The target, a glutamine amidotransferase domain-containing protein from Flavobacteriales: MIYILDCGSSKTKFIHQMVDEYMECKTIPFFDFKNTHLTDAIGVIISGAPILITEENMGPYLEAIEWIKEVSIPLLGICFGHQLIGLQFGSLANKMKEDRDFQEIEVFEESRLFSRLPRVIEMQEDHCEFITVPQHFKLLASSDCCFNEAMEHKDKPIFSVQFHPEVSGNYGNILMENFLKVCV

The starting design, a 66-residue minibinder: MRVTDEDYRSPEFRRDFKRFLRRHREEAAERFDGDRERVFEYMNDNLIELTQAFEAEFARRRAARR

Co-folded model of the target and the binder:
């Protein structure tokens, strides 16, 4: 089962629609994900959220995903999910200029996540915070205004992106396919 | 002196921030003889401090125009 953990994004339905074209998936509220789901999971996707990580009490969110440090289930974080994964592994965060546009993303590192994608792609942004790359992760991509657009754990199949592949057209579809291929 | 929400939305802020980050990346590349891993570590380790320094300078320049 592919689990999509909904953190409150208006775009979560588009994540579900993309994944459902390829594999059986289930969207559940983020805080409803339990150990029983974890034993059935072959992959997990964490959605965006209308939450500012520099202002919100992140304790409950960090507690809820402690399991990502201990397991090797493929994981993709999108926007808020990218930030939450980063915080769990020690990222620092700061506010930045609000970005709600398609932006050029430069991909400069080899990864299964970017297979069959060119070095420069356009992706939809919708954020006003950024994170540093935490320990045990490598940086995959940057944009002019956001240093950490995508990262990957060095030893586990954990990926995350600051942009929204679920509403970025063909390049976003290819990126999602690439993640799902890691899950099989 | 802190940046405001209006500052964050301004085209000047975005343009100047892009130039600021590019300049620091280029200086690091020269300092480390193009060693990509060391440039990455420098930028990542200093990203928050660099961003906050830029913000303070931006706010000071805006205040000085009055």
């Amino acid at each position: 089962m592919i689990y999509i953990l909904d953190c409150g994004s208006s775009k979560t339905k588009f994540i579900h629609q993309m994944v459902d074209e390829y594999m059986e998936c289930k969207t559940i509220p983020f805080f409803d994900f339990k150990n029983t789901h974890l034993t059935d999971a072959i992959g997990v996707i964490i959605s965006g959220a209308p939450i500012l990580i520099t202002e919100e009490n992140m304790g409950p969110y960090l507690e809820a995903i402690e399991w990502i440090k201990e397991v090797s289930i493929p994981l993709l974080g999108i926007c808020f999910g990218h930030q939450l994964i980063g915080l769990q592994f020690g990222s620092l965060a700061n506010k930045m200029k609000e970005d709600r546009d398609f932006q050029e993303i430069e991909v400069f590192e080899e990864s299964r996540l970017f297979s069959r994608l060119p070095r420069v792609i356009e992706m939809q942004e919708d954020h006003c915070e950024f994170i540093t790359v935490p320990q045990h992760f490598k940086l995959l991509a940057s944009s002019d205004c956001c240093f950490n657009e995508a990262m990957e754990h060095k030893d586990k199949p954990i990926f995350s992106v600051q942009f929204h592949p679920e509403v970025s057209g063909n390049y976003g579809n290819i990126l999602m396919e690439n993640f799902l291929k890691v899950c099989v | 002196m802190r940046v405001t929400d209006e500052d964050y939305r301004s085209p000047e802020f975005r343009r100047d921030f892009k130039r600021f980050l590019r300049r620091h990346r280029e200086e690091a590349a020269e300092r480390f003889d193009g060693d990509r891993e060391r440039v990455f570590e420098y930028m990542n380790d200093n990203l928050i401090e660099l961003t906050q320094a830029f913000e303070a300078e931006f706010a000071r320049r805006r205040a000085a125009r009055r």

The site combines a largely hydrophobic patch with charged loops. Binder helix 3 lays F40, M43, L47, I48 and T51 across the patch, which includes target L92, F130, V133, L139 and F147. Helices 1 and 2 meet the target loops around K97 and D144. All structures and binding changes here are computed predictions, not observations. Substitutions are always in the binder, and each trial modifies the parent, the best design so far.

## Trial 1

R14F/L47K is predicted to behave as a severely compromised binder. The variant cannot be placed reliably on the target, so any explanation is inferred from the parent. There, R14 forms a salt bridge with target D99 and a hydrogen bond to Q103, neither of which phenylalanine can supply. L47 rests against target F130, T132 and F147, a poor setting for lysine's charge.

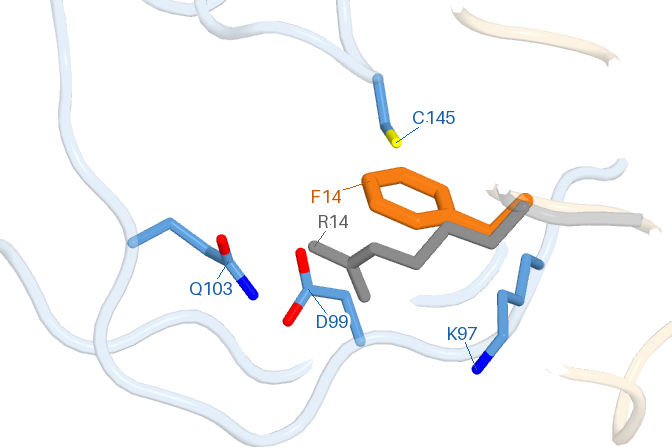
R14F, overlaid on the parent's pose near target K97, D99, Q103 and C145, with the old side chain gray, the new one orange and target residues blue. Throughout, dashed lines are the polar contacts of just the one model drawn; the discussion ignores those that don't recur across predictions.

## Trial 2

The binder with R14Y/E55K is expected to bind far less avidly than the parent. Again no dependable pose emerges. Tyrosine gives up the salt bridge to target D99. Binder E55 only grazes target N94 and K95, but a lysine there might be repelled by K95.

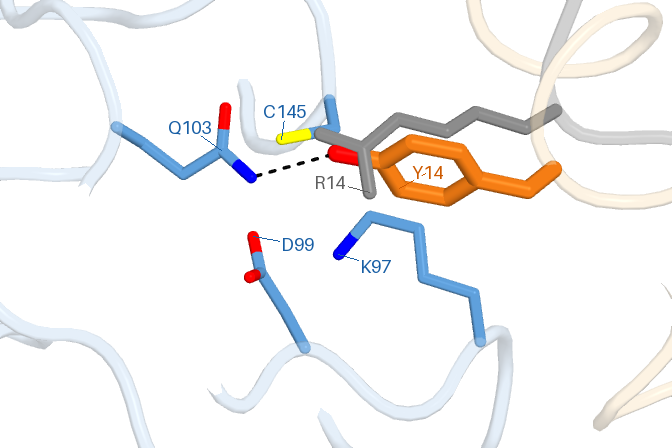
R14Y beside target K97, D99, Q103 and C145.

## Trial 3

The K18R/M43Y variant is predicted to bind worse. Its placement is uncertain. Arginine could in principle keep K18's salt bridge with target D144, while tyrosine may fit against target F147 less easily than flexible methionine. The two effects cannot be separated.

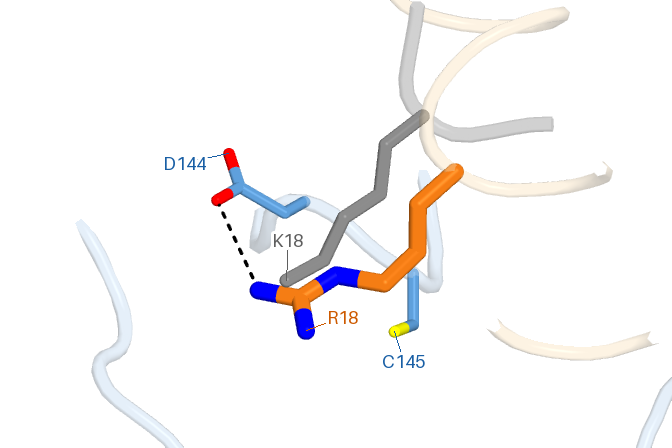
K18R beside target D144 and C145.

## Trial 4

The modelled interaction with the target suffers heavily with S10L/F17K. Binder S10 and F17 only brush target K97 and C145, respectively, and the variant has no trustworthy pose, so contacts explain little. Losing F17 might disturb the binder's own packing.

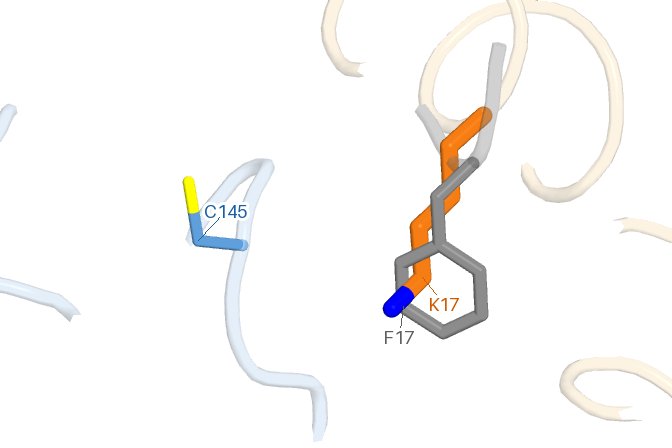
F17K near target C145.

## Trial 5

Relative to the parent, R22F/I48V is predicted to strongly disfavor complex formation. The pose is unresolved. In the parent, I48 nestles among target L92, A93, N94, F130 and T132, and the shorter valine may underfill this space. R22F also removes a positive charge at the fringe of target D144.

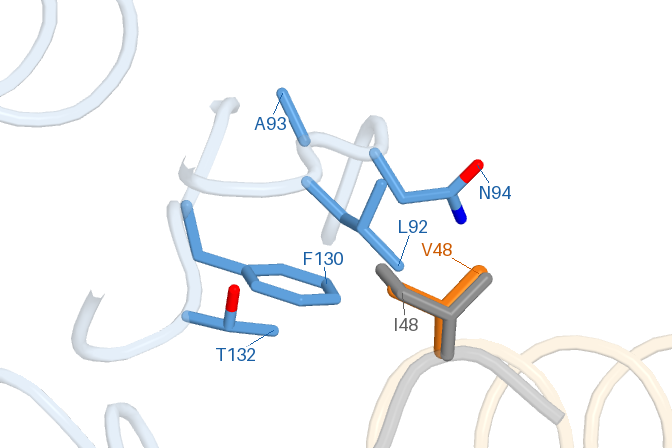
I48V among target L92, A93, N94, F130 and T132.

## Trial 6

Checked in silico, I48L/T51N looks like a major downgrade. No convincing complex forms in the model. Leucine matches isoleucine in volume but branches differently, so shape may matter at position 48. Asparagine also replaces T51 with a more polar group against the ring of target F130.

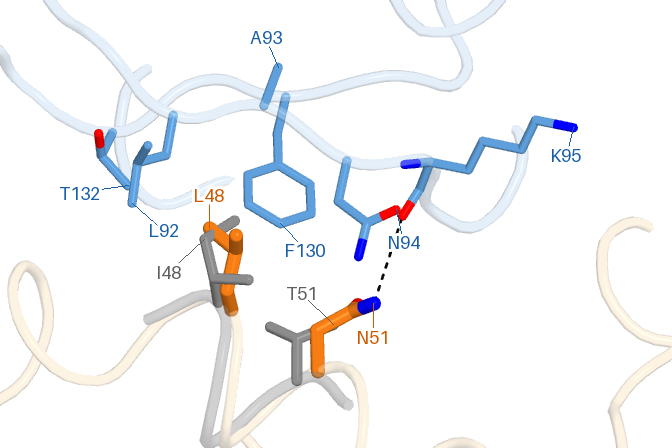
I48L/T51N with target L92, A93, N94, K95, F130 and T132.

## Trial 7

Y8R/Q52R is predicted to behave as a much improved binder. Y8 lay against target M96 and K97, whereas R8 lies along K95 and M96 and makes a backbone-to-backbone hydrogen bond with E98. R52 keeps Q52's hydrogen bond to target N94.

Nearby, binder D5 gains a salt bridge with target K95, R9 reaches E98, and F17 meets M96. Binder R14 loses its D99 salt bridge and C145 contact, but also escapes the like charge of K97. Better seating along this target loop plausibly explains the gain, though neither substitution is tested alone. This variant becomes the parent.

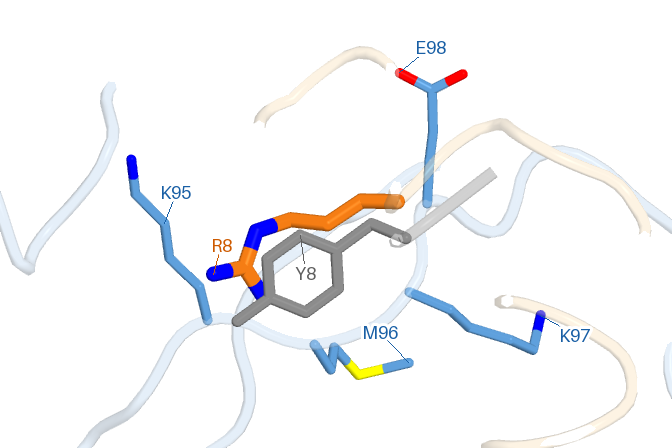
Y8R alongside target K95, M96, K97 and E98.

## Trial 8

With N44Q/R52V, the binder should, by prediction, bind much less avidly than the parent. The model cannot settle on a pose. N44 hydrogen-bonds to the backbone of target V133 while touching F147, and glutamine's extra methylene may misplace the amide. Valine cannot reproduce R52's hydrogen bond to target N94.

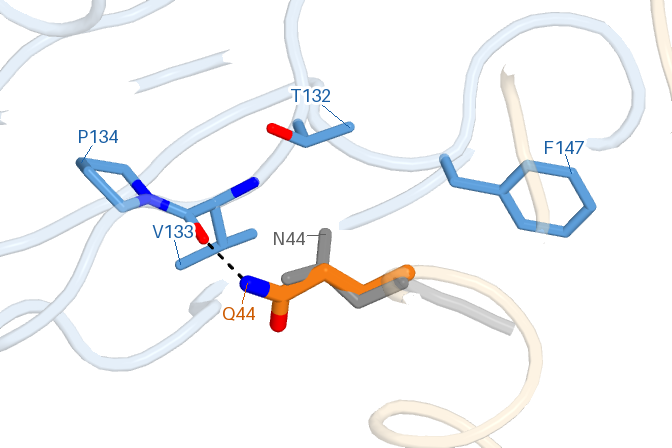
N44Q near target T132, V133, P134 and F147.

## Trial 9

The F40H/T51V variant is predicted to bind the target better. H40 keeps phenylalanine's contacts with target L139 and F147 and trades V133 for F108. V51 still meets target F130, and swapping a hydroxyl for a methyl plausibly suits that ring. Elsewhere, binder R25 gains a salt bridge with target D144, while R36 loses one with E109 and R8 approaches the like-charged K95. Both substitutions are carried forward in the new parent, with the credit undivided.

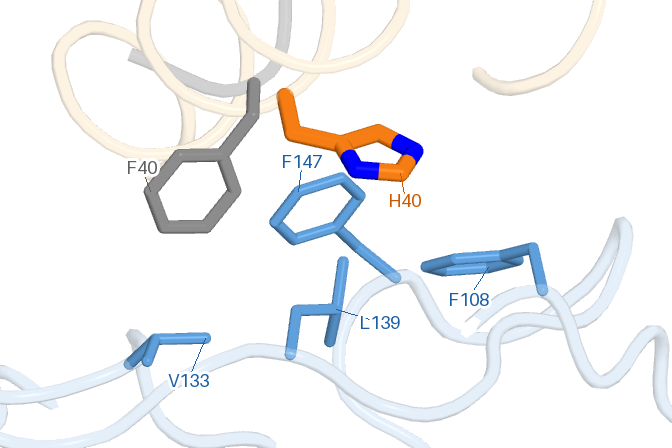
F40H among target F108, V133, L139 and F147.

## Trial 10

With F13H/R25E, the computed interaction suffers badly. H13 touches target K97 as F13 did, though with a more polar ring. R25 bonded to the backbone of target S143 and paired with D144, whereas E25 makes no lasting contact. Repulsion from D144 is a plausible contributor. The parent stays.

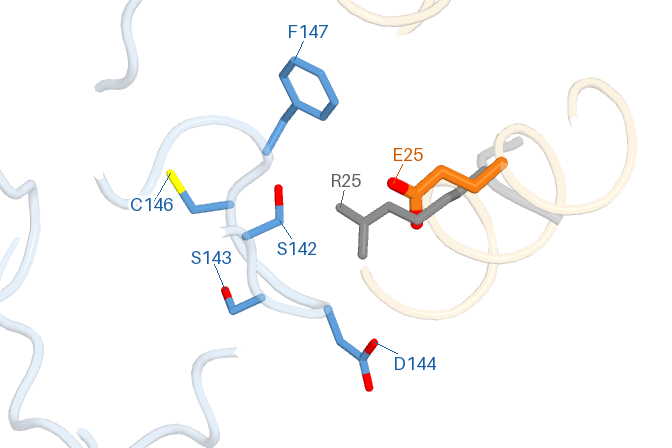
R25E near target S142, S143, D144, C146 and F147.

## Trial 11

Relative to the parent, R14S/R25M seems in the model to leave complex formation about unaffected. S14 retains R14's contact with target K97. M25 gives up the polar bonds to target S143 and D144 and leans on F147 instead. Neither arginine appears essential in this parent, and hydrophobic contact may compensate at position 25 in a way glutamate cannot. The substitutions are not kept.

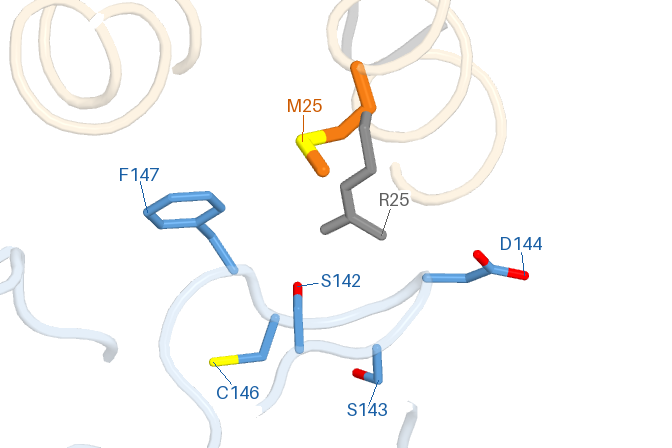
R25M near target S142, S143, D144, C146 and F147.

## Trial 12

Evaluated computationally, R9H/R22Q looks like a steep downgrade. H9 keeps R9's contact with target E98 and even adds a hydrogen bond, but binder R8 loses its backbone bond to E98, and both R8 and F17 leave target M96. Q22 drops R22's salt bridge with target D144, although binder K18 picks one up. The new bonds apparently do not repay the looser hold on the loop.

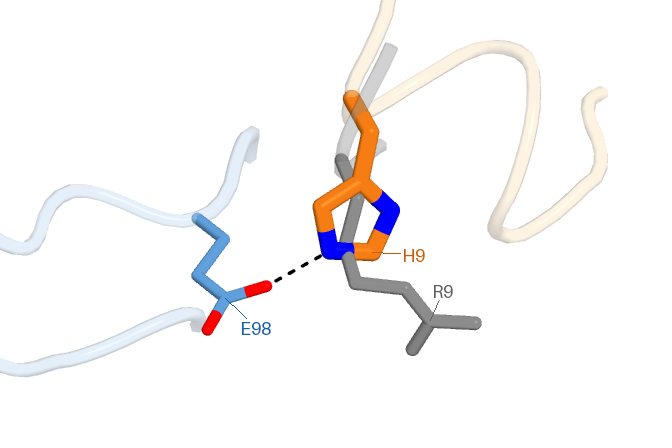
R9H beside target E98.

## Trial 13

H40Y/N44Y is predicted to behave as a greatly compromised binder. Its position on the target is uncertain. Two bulky rings one helical turn apart may crowd the surface around target F147, and Y44 is unlikely to preserve asparagine's bond to the V133 backbone.

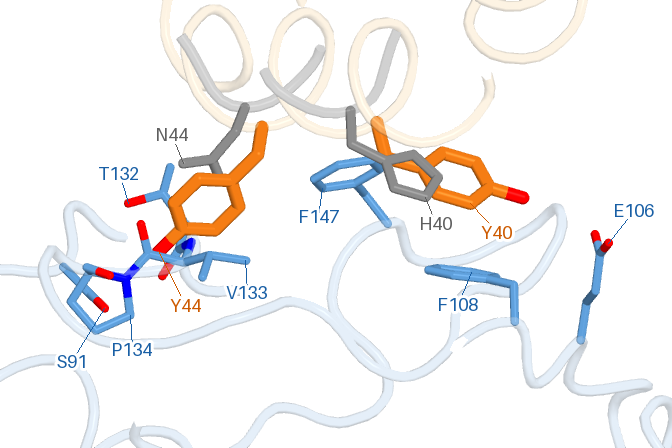
H40Y/N44Y, overlaid on the parent's pose near target S91, E106, F108, T132, V133, P134 and F147.

## Trial 14

The binder with F17L/I48L is expected to bind far less avidly than the parent. L17 keeps target M96 but loses K97. L48 keeps target L92 and gains N94, but loses A93, F130 and T132. Binder L21 also leaves target C145 and C146. These losses fit a need for isoleucine's shape, although position 48 is never changed alone.

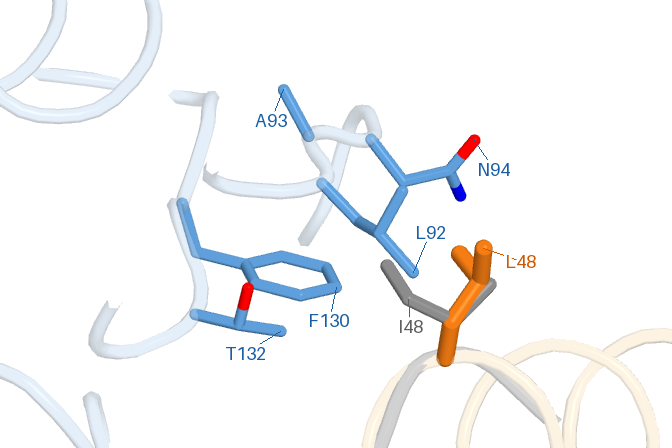
I48L among target L92, A93, N94, F130 and T132.

## Trial 15

The R9Y/R14Y variant is predicted to bind much worse. Y9 still touches target E98, and Y14 keeps K97 while adding C145 and a hydrogen bond to Q103. Binder D5 loses its salt bridge with target K95, but two like-charge pairings also disappear, so the contacts do not fully explain the drop. Removing positive charge near target E98 may contribute.

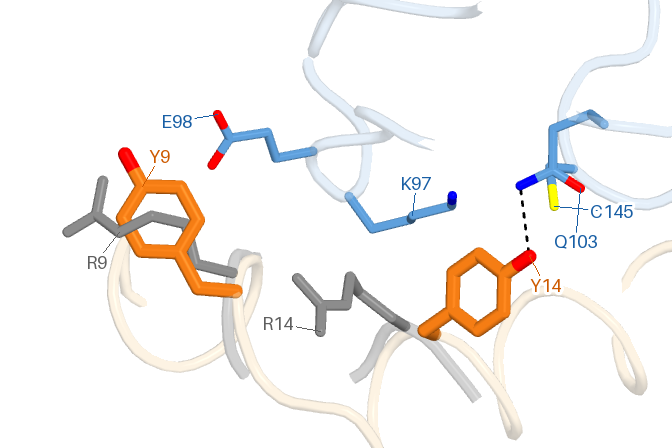
R9Y/R14Y with target K97, E98, Q103 and C145.

## What the target wants

The best design comes from trial 9 and carries Y8R/F40H/T51V/Q52R. It is predicted to bind far better than the starting design, with a confidently modelled interface.

Its sequence: MRVTDEDRRSPEFRRDFKRFLRRHREEAAERFDGDRERVHEYMNDNLIELVRAFEAEFARRRAARR

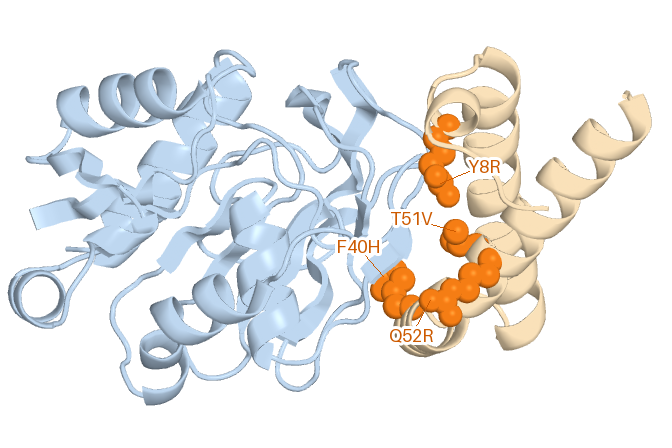
The final complex, with the target pale blue, the binder pale orange and the side chains that differ from the start as orange spheres.

Since substitutions come in pairs, preferences at single positions remain inferences. On helix 3, the predictions favor closely fitted hydrophobic side chains: isoleucine at 48 against target L92 and F130, with M43, L47 and V51 covering F147 and F130. They also favor a compact ring such as histidine at 40, and asparagine at 44 to reach the target V133 backbone.

Along the target's K95 to E98 stretch, they favor binder D5, R8 and R9, backed by the rings of F13 and F17. R52 arrives with R8 but is not among the final contacts. Near target D144, they favor basic residues at binder positions 18, 22 and 25, though methionine at 25 is tolerated together with serine at 14.

The predictions argue against an acid facing target D144, lysine in the hydrophobic patch, aromatics at binder 14, tyrosines at 40, 43 or 44, and even conservative changes to N44 or I48.